Interviewer: The starting design is a 65-residue minibinder against a YfiR family protein from Nitrosomonas.

Target: MKVAFLYNFAAYTEWPDRHGQDLNLCIYGDNPFGEHLQHLQQKKINGHEIIIRHTKNINDLSNCQMIFITQSVIGNLDDIIMLSHERPILTVADTPGTASQGIMLNMAVKEGKITFEANIITAKNSGLRLSSQLLRFASKVYQ

Starting binder: SDREEAERLLAELREMARTAKATGDVSKPDALATFPALGLVSSGLTDEQVDLVIEAVIDIIEHAR

Here is the predicted structure of the unmutated complex.
Amino acid sequence: MKVAFLYNFAAYTEWPDRHGQDLNLCIYGDNPFGEHLQHLQQKKINGHEIIIRHTKNINDLSNCQMIFITQSVIGNLDDIIMLSHERPILTVADTPGTASQGIMLNMAVKEGKITFEANIITAKNSGLRLSSQLLRFASKVYQ
Amino acid sequence: SDREEAERLLAELREMARTAKATGDVSKPDALATFPALGLVSSGLTDEQVDLVIEAVIDIIEHAR
């Protein structure tokens, strides 16, 4: 189910003019999604093809439009925040506390339900716009 | 039950996907309204049903107006 949330997050985010560019969705660390993630490969969001990339090397992340920071690498959170600082890279995690630390979208499970928190301060500072329609469903918005 | 609710929501998503693909008569706000339902069904679905949900969501969003 988190894969469907990743698709929706990308679909309701506006990047600065990315004329003709693919949406590189980078999974940083161990892949927690298994084969469900393959549904996104080469699908389109707003005319941009989704390219799934997997890496455990932080140096591969500089060209991503979207990064999912897995729990396996959460010890590197400060490095990801620094790498993505004021750059149009959508940062997403599913580790408690990351949204308050500057990750733009964090998925959480509460009472068997998936919810998410949003940090619009970080998103705005990076030139990204999270749709107000998306933010309506956030359990918490840092602003 | 969680399974019965999950199967009902999957059927609704697949019907919305069919409408979106056939006519485009699904608005972006209506497509986004699937978000809370996706959270509710996470524990009630098989792996195959999860794949069907993902494909339905992609179809809805890709064809929403």
């Amino acid at each position: 189910m988190k894969v469907a949330f990743l698709y929706n997050f990308a679909a309701y985010t506006e990047w600065p003019d990315r004329h003709g560019q693919d949406l590189n969705l980078c999974i940083y660390g161990d892949n927690p999604f298994g084969e469900h993630l393959q549904h996104l490969q080469q699908k389109k969001i707003n005319g941009h093809e989704i390219i799934i990339r997997h890496t455990k090397n932080i140096n591969d992340l500089s060209n991503c439009q979207m990064i999912f920071i897995t729990q396996s690498v959460i010890g590197n959170l400060d490095d990801i925040i620094m790498l993505s600082h004021e750059r149009p890279i959508l940062t997403v995690a599913d580790t408690p506390g990351t949204a308050s630390q500057g990750i733009m979208l964090n998925m959480a499970v509460k009472e068997g339900k998936i919810t998410f928190e949003a940090n619009i301060i970080t998103a705005k500072n990076s030139g990204l716009r999270l749709s107000s329609q998306l933010l309506r469903f956030a359990s918490k918005v840092y602003q | 039950s969680d399974r019965e609710e999950a199967e009902r929501l999957l059927a609704e998503l697949r019907e919305m996907a069919r409408t979106a693909k056939a006519t485009g008569d699904v608005s972006k706000p209506d497509a986004l309204a699937t978000f809370p339902a996706l959270g509710l069904v996470s524990s009630g679905l098989t792996d195959e049903q999860v794949d069907l949900v993902i494909e339905a969501v992609i179809d809805i969003i890709e064809h929403a107006r």

How does it sit?

Designer: The binder's second helix lies against target Phe5, Tyr12 and Phe137 and forms a backbone hydrogen bond with target Ile114. Its third helix covers target Met1, Val3, Tyr7, His36 and His39. All structures and binding changes here are computed, not measured.

Interviewer: Binder Val50, in helix 3, touches target Met1 and His36. Is binding lost with Val50Leu?

Designer: No, it's predicted to be preserved. Leucine meets the same residues, so its extra carbon seems to add little. Valine stays.

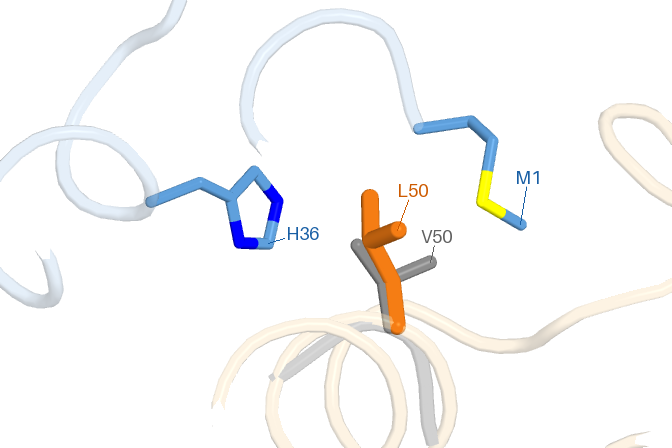
Val50Leu, with the old side chain gray, the new one orange, and target Met1 and His36 blue. Each close-up shows one of several predicted models, with close polar atoms joined by dashes; a bond that most other predictions lack is treated as absent in the text.

Interviewer: What's your verdict on Gly39Gln, Val57Asn and Ile58Trp together? Gly39 makes that bond to target Ile114. In helix 3, Val57 grazes target Ala4, Tyr7 and Asn8, while Ile58 rests against target Tyr7, His39, Leu40 and Lys43.

Designer: Unfavourable; predicted binding falls sharply, so none is kept. The new side chains can't be placed reliably. Crowding is plausible, but no single edit can be blamed.

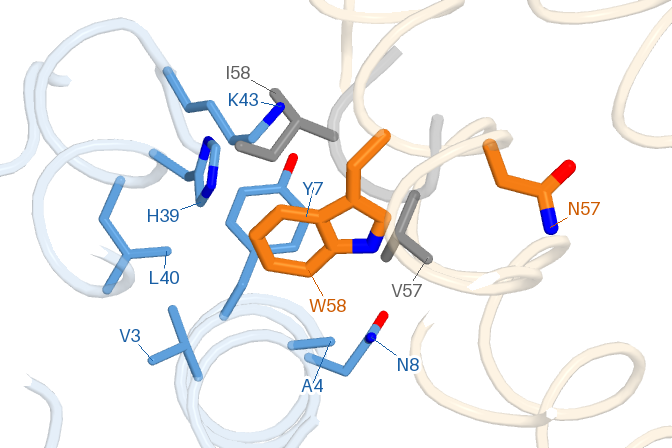
Ile58Trp and Val57Asn with target Ala4, Tyr7, Asn8, His39, Leu40 and Lys43.

Interviewer: In helix 2, binder Leu40 touches target Lys113, and Ser42 touches target Met1 and Ile114 while hydrogen-bonding to Gly112's backbone. In helix 3, Asp51 bonds to target His36 and His39. Is a mutant with Leu40Phe, Ser42Lys and Asp51Ser less sticky?

Designer: No, about equally sticky in the prediction, so the current lead stands. Phenylalanine still meets Lys113 and serine bonds to both histidines, while lysine touches Gly112 without the bond. Binder Asp47 leaves target His36. Gains and losses might cancel.

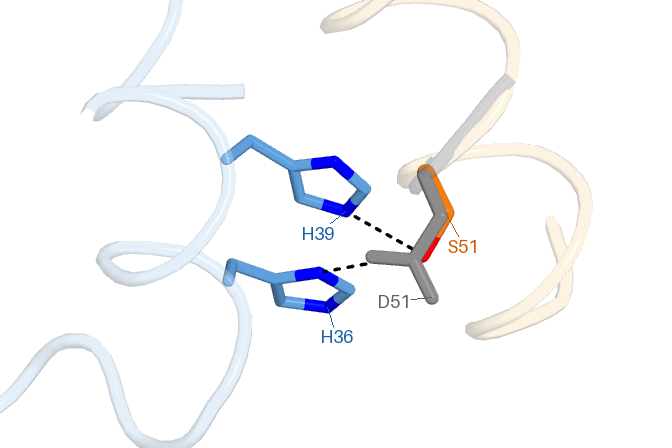
Asp51Ser with target His36 and His39.

Interviewer: Should we expect improvement from Gly39Ala, at the backbone link to target Ile114?

Designer: No, expect no meaningful change. Alanine loses the bond and only brushes target Phe5, Gly112, Lys113 and Ile114. The contacts don't explain why that's tolerated. Glycine stays.

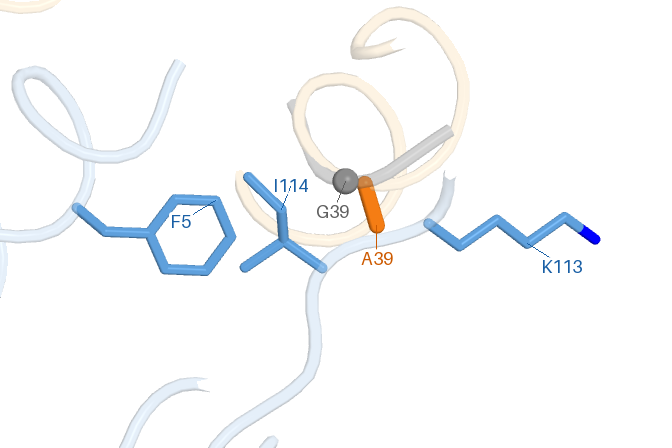
Gly39Ala with target Phe5, Lys113 and Ile114.

Interviewer: How would Leu40Arg fare, replacing the binder leucine against target Lys113?

Designer: Predicted binding is better, and this becomes the current lead. Arginine hardly reaches Lys113, and binder Leu38 leaves target Phe5. Neither explains the gain, especially with two positive charges near each other.

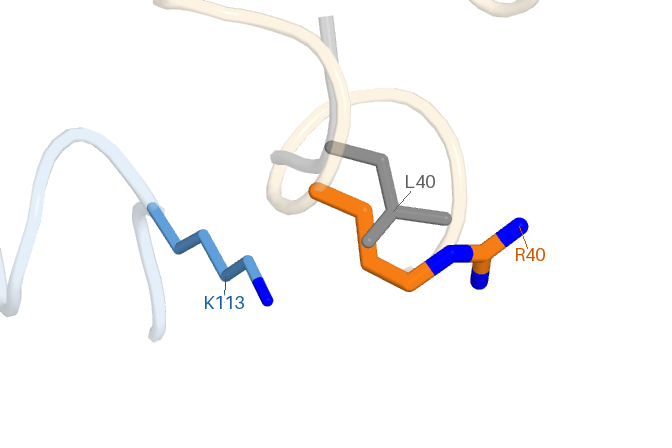
Leu40Arg with target Lys113.

Interviewer: Binder Ser43, in helix 2, touches target Gly112. Is binding lost with Ser43Lys?

Designer: No, modelled binding holds. Lysine touches the same loop residue and apparently finds no partner for its charge. The edit isn't retained.

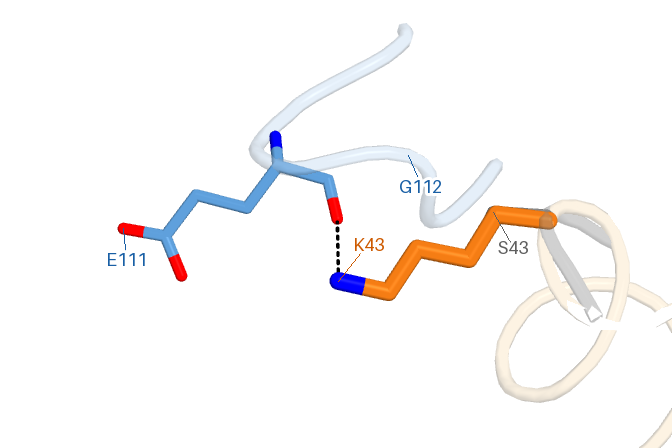
Ser43Lys with target Glu111 and Gly112.

Interviewer: What verdict would you give Ser42Met, replacing the serine that bonds to target Gly112 and touches Met1 and Ile114?

Designer: Unfavourable; predicted binding goes down, so serine stays. Methionine keeps Met1 and Ile114 but has no hydroxyl for the bond. That may be the cost, although the earlier mutant containing Ser42Lys lost it without a net decline.

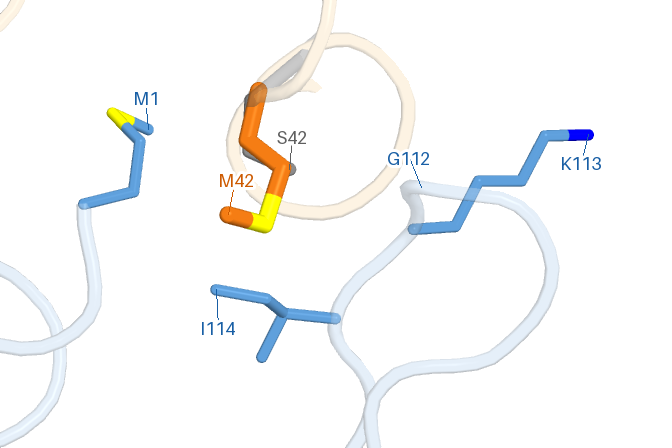
Ser42Met with target Met1, Gly112, Lys113 and Ile114.

Interviewer: Binder Pro29, early in helix 2, rests on target Gln133. Does Pro29Asp make the binder less sticky?

Designer: No, it's predicted to be stickier, and the edit joins Leu40Arg in the current lead. Aspartate only skims Gln133, so direct contacts don't account for it. Replacing a rigid proline may let the helix settle differently.

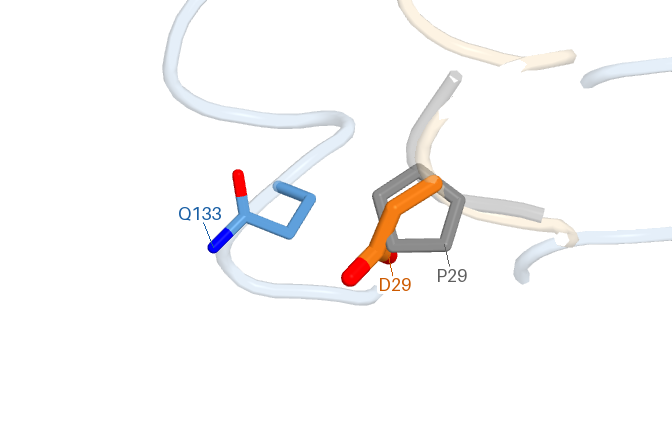
Pro29Asp with target Gln133.

Interviewer: Binder Gly39 still bonds to target Ile114. Should we expect Gly39Ala to improve this version?

Designer: No, expect a decline, so it's dropped. The bond disappears again, and now binder Leu32 and Ser42 also lose target Leu134 and Met1, respectively. The added methyl may displace the helix in this setting.

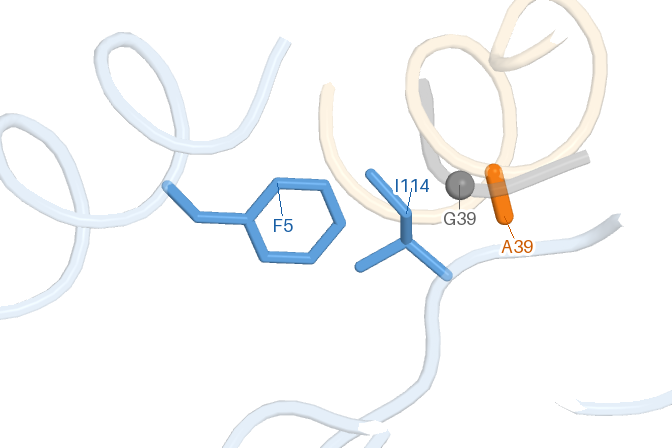
Gly39Ala with target Phe5 and Ile114.

Interviewer: Binder Lys28, in helix 2, hydrogen-bonds to target Asn46 and has a backbone bond with Tyr12. How would Lys28Leu fare?

Designer: Worse than the current lead, by prediction. Leucine keeps the backbone bond and leans on Tyr12 but loses Asn46, suggesting the greasy contact doesn't repay the polar one. Lysine stays.

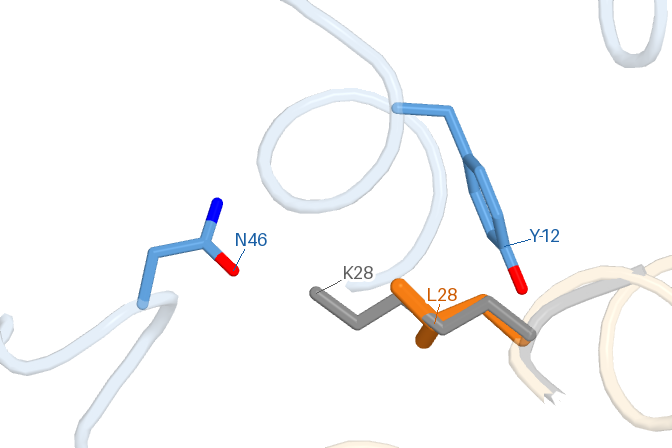
Lys28Leu with target Tyr12 and Asn46.

Interviewer: Binder Glu55, in helix 3, touches and hydrogen-bonds to target His39. Is binding lost with Glu55Leu?

Designer: No, it's computed to be preserved. Leucine lies against His39 without bonding, so that bond seems dispensable. The current lead is unchanged.

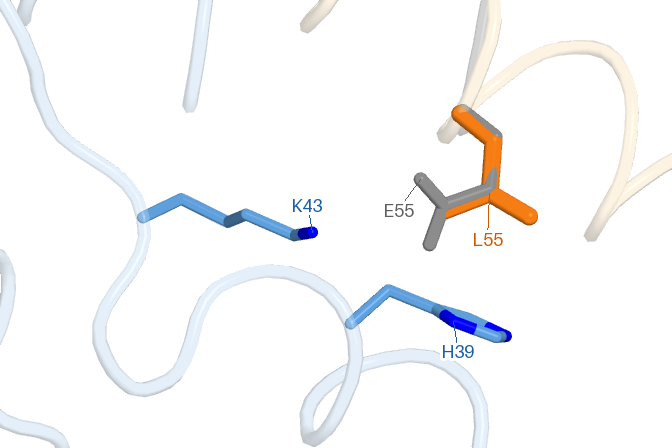
Glu55Leu with target His39 and Lys43.

Interviewer: Binder Leu32, in helix 2, nestles among target Tyr12, Gln133, Leu134 and Phe137, with a backbone bond to Tyr12. Your verdict on Leu32Tyr?

Designer: Unfavourable; modelled binding drops, and leucine stays. Tyrosine touches only Tyr12 and Gln133, and binder Lys28 loses its bonds too. The larger, more polar ring probably fits this hydrophobic patch poorly.

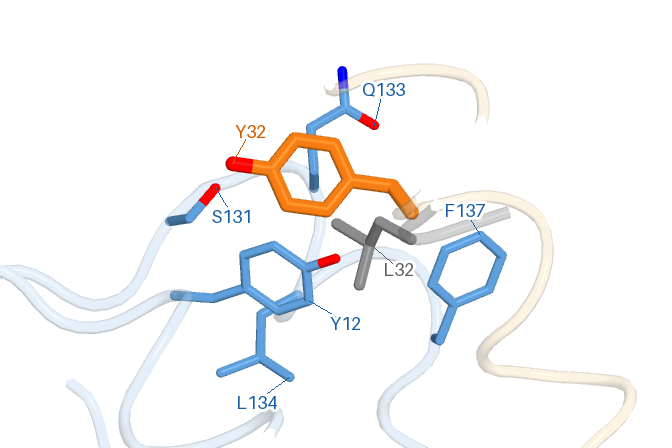
Leu32Tyr with target Tyr12, Ser131, Gln133, Leu134 and Phe137.

Interviewer: Binder Ile54, in helix 3, sits against target Val3, His36 and His39. Is the Ile54Tyr mutant less sticky?

Designer: Yes, far less in the prediction, so it's discarded. Tyrosine adds target Met1 and Ala4, even bonding to Met1's backbone. Elsewhere, some contacts form, but binder Lys28 loses target Asn46, Leu32 its bond to target Tyr12, and Ser42 its contact with target Ile114. The bulky ring may shift the whole binder.

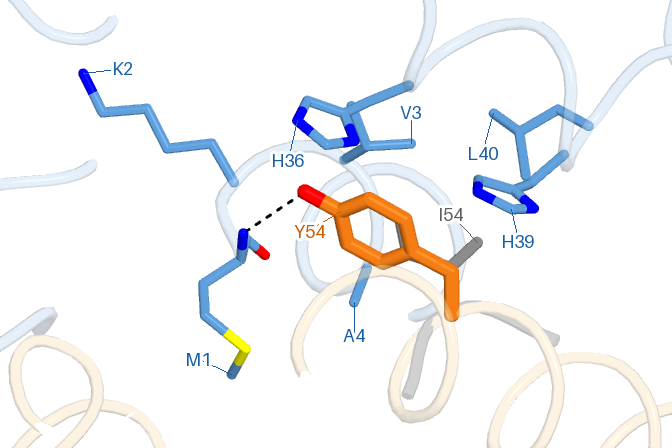
Ile54Tyr with target Met1, Val3, Ala4, His36 and His39.

Interviewer: Binder Ser42 still holds target Met1, Gly112 and Ile114. With Pro29Asp in place, should we expect Ser42Met to help?

Designer: No, expect a decline again. Methionine reaches target Val109, Gly112 and Ile114 without the hydrogen bond, and both it and binder Val50 lose Met1. Serine stays, apparently suiting this loop better.

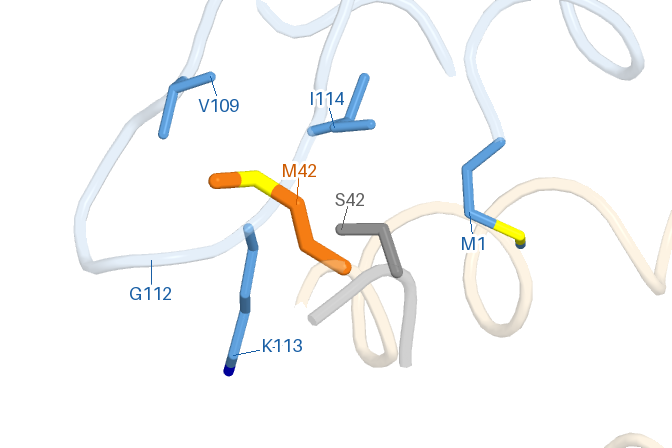
Ser42Met with target Met1, Val109, Gly112, Lys113 and Ile114.

Interviewer: In the current lead, binder Arg40 lies against target Lys113. How would Arg40Ala fare?

Designer: Predicted binding is far worse, so arginine stays. Alanine still touches Lys113, and binder Lys28 gains packing against target Tyr12, but Leu32 loses its bond there and Ser42 leaves target Ile114. Arginine may help position the helix, though these shifts don't clearly explain so large a drop.

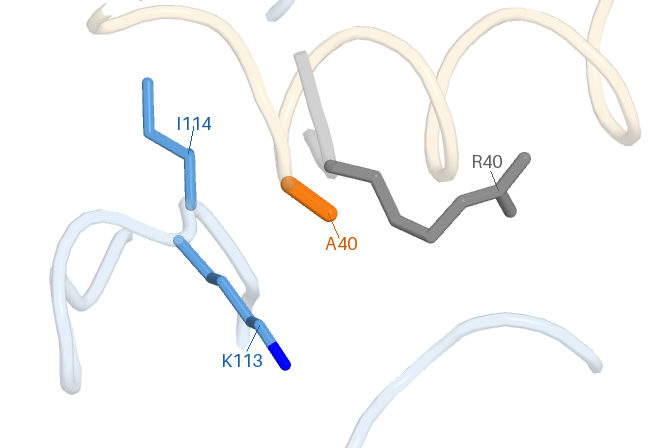
Arg40Ala with target Lys113 and Ile114.

Interviewer: Binder Asp2, in helix 1, has no lasting target contact. In helix 2, Pro36 touches target Phe137 and Gly39 bonds to target Ile114. Is binding lost with Asp2Glu, Pro36Met and Gly39Ala together?

Designer: No, there's a large predicted gain, and this becomes the current lead. Glu2 still has no steady contact. Met36 reaches target Phe5, Phe116 and Phe137, while Ala39 touches Phe5 and keeps the Ile114 bond. Binder Asp29 gains a bond to target Tyr12 as Leu32 loses its own, and Lys28 loses target Asn46. Flexible methionine plausibly fills the aromatic pocket, and removing proline may help accommodate alanine, but the credit belongs to the combination.

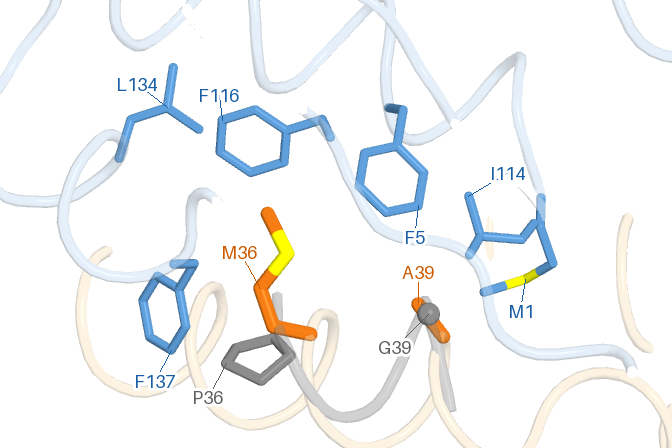
Gly39Ala and Pro36Met with target Phe5, Ile114, Phe116 and Phe137.

Interviewer: Which design is best overall?

Designer: That one, carrying Asp2Glu, Pro29Asp, Pro36Met, Gly39Ala and Leu40Arg. It's predicted to bind far better than the start, with a confidently modelled interface.

Final binder: SEREEAERLLAELREMARTAKATGDVSKDDALATFMALARVSSGLTDEQVDLVIEAVIDIIEHAR

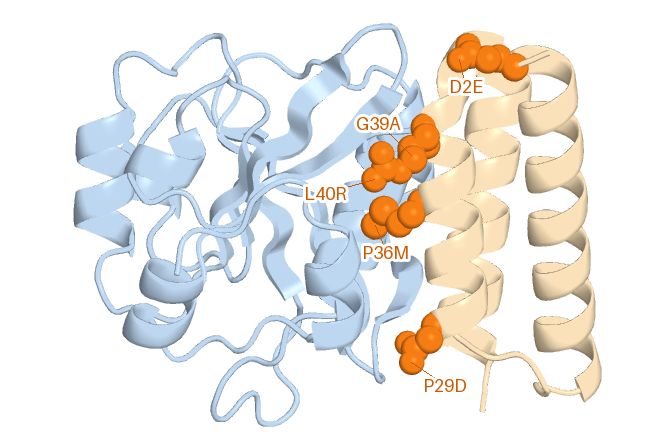
The final complex, target pale blue and binder pale orange, with side chains that differ from the start as orange spheres.

Interviewer: What does this target want from a binder?

Designer: The predictions favour nonaromatic hydrophobic side chains at several central binder positions: Leu32 against target Tyr12 and Phe137, Met36 among the target's phenylalanines, and Ile54 and Ile58 around target Val3, Tyr7 and His39. Binder Phe35 also sits on target Phe5, though no edit tests it.

Around that core, they favour a small residue at binder position 39 for the backbone link to target Ile114, serine at 42 for target Gly112, lysine over leucine at 28, aspartate over proline at 29, and arginine at 40, whose benefit remains unexplained. Positions 43, 50 and 55 tolerate the edits tried.

They argue against tyrosine at 32 or 54, methionine at 42 and alanine at 40. Alanine at 39 depends on context: alone it's neutral or harmful, yet it belongs to the best predicted design alongside Pro36Met and Asp2Glu.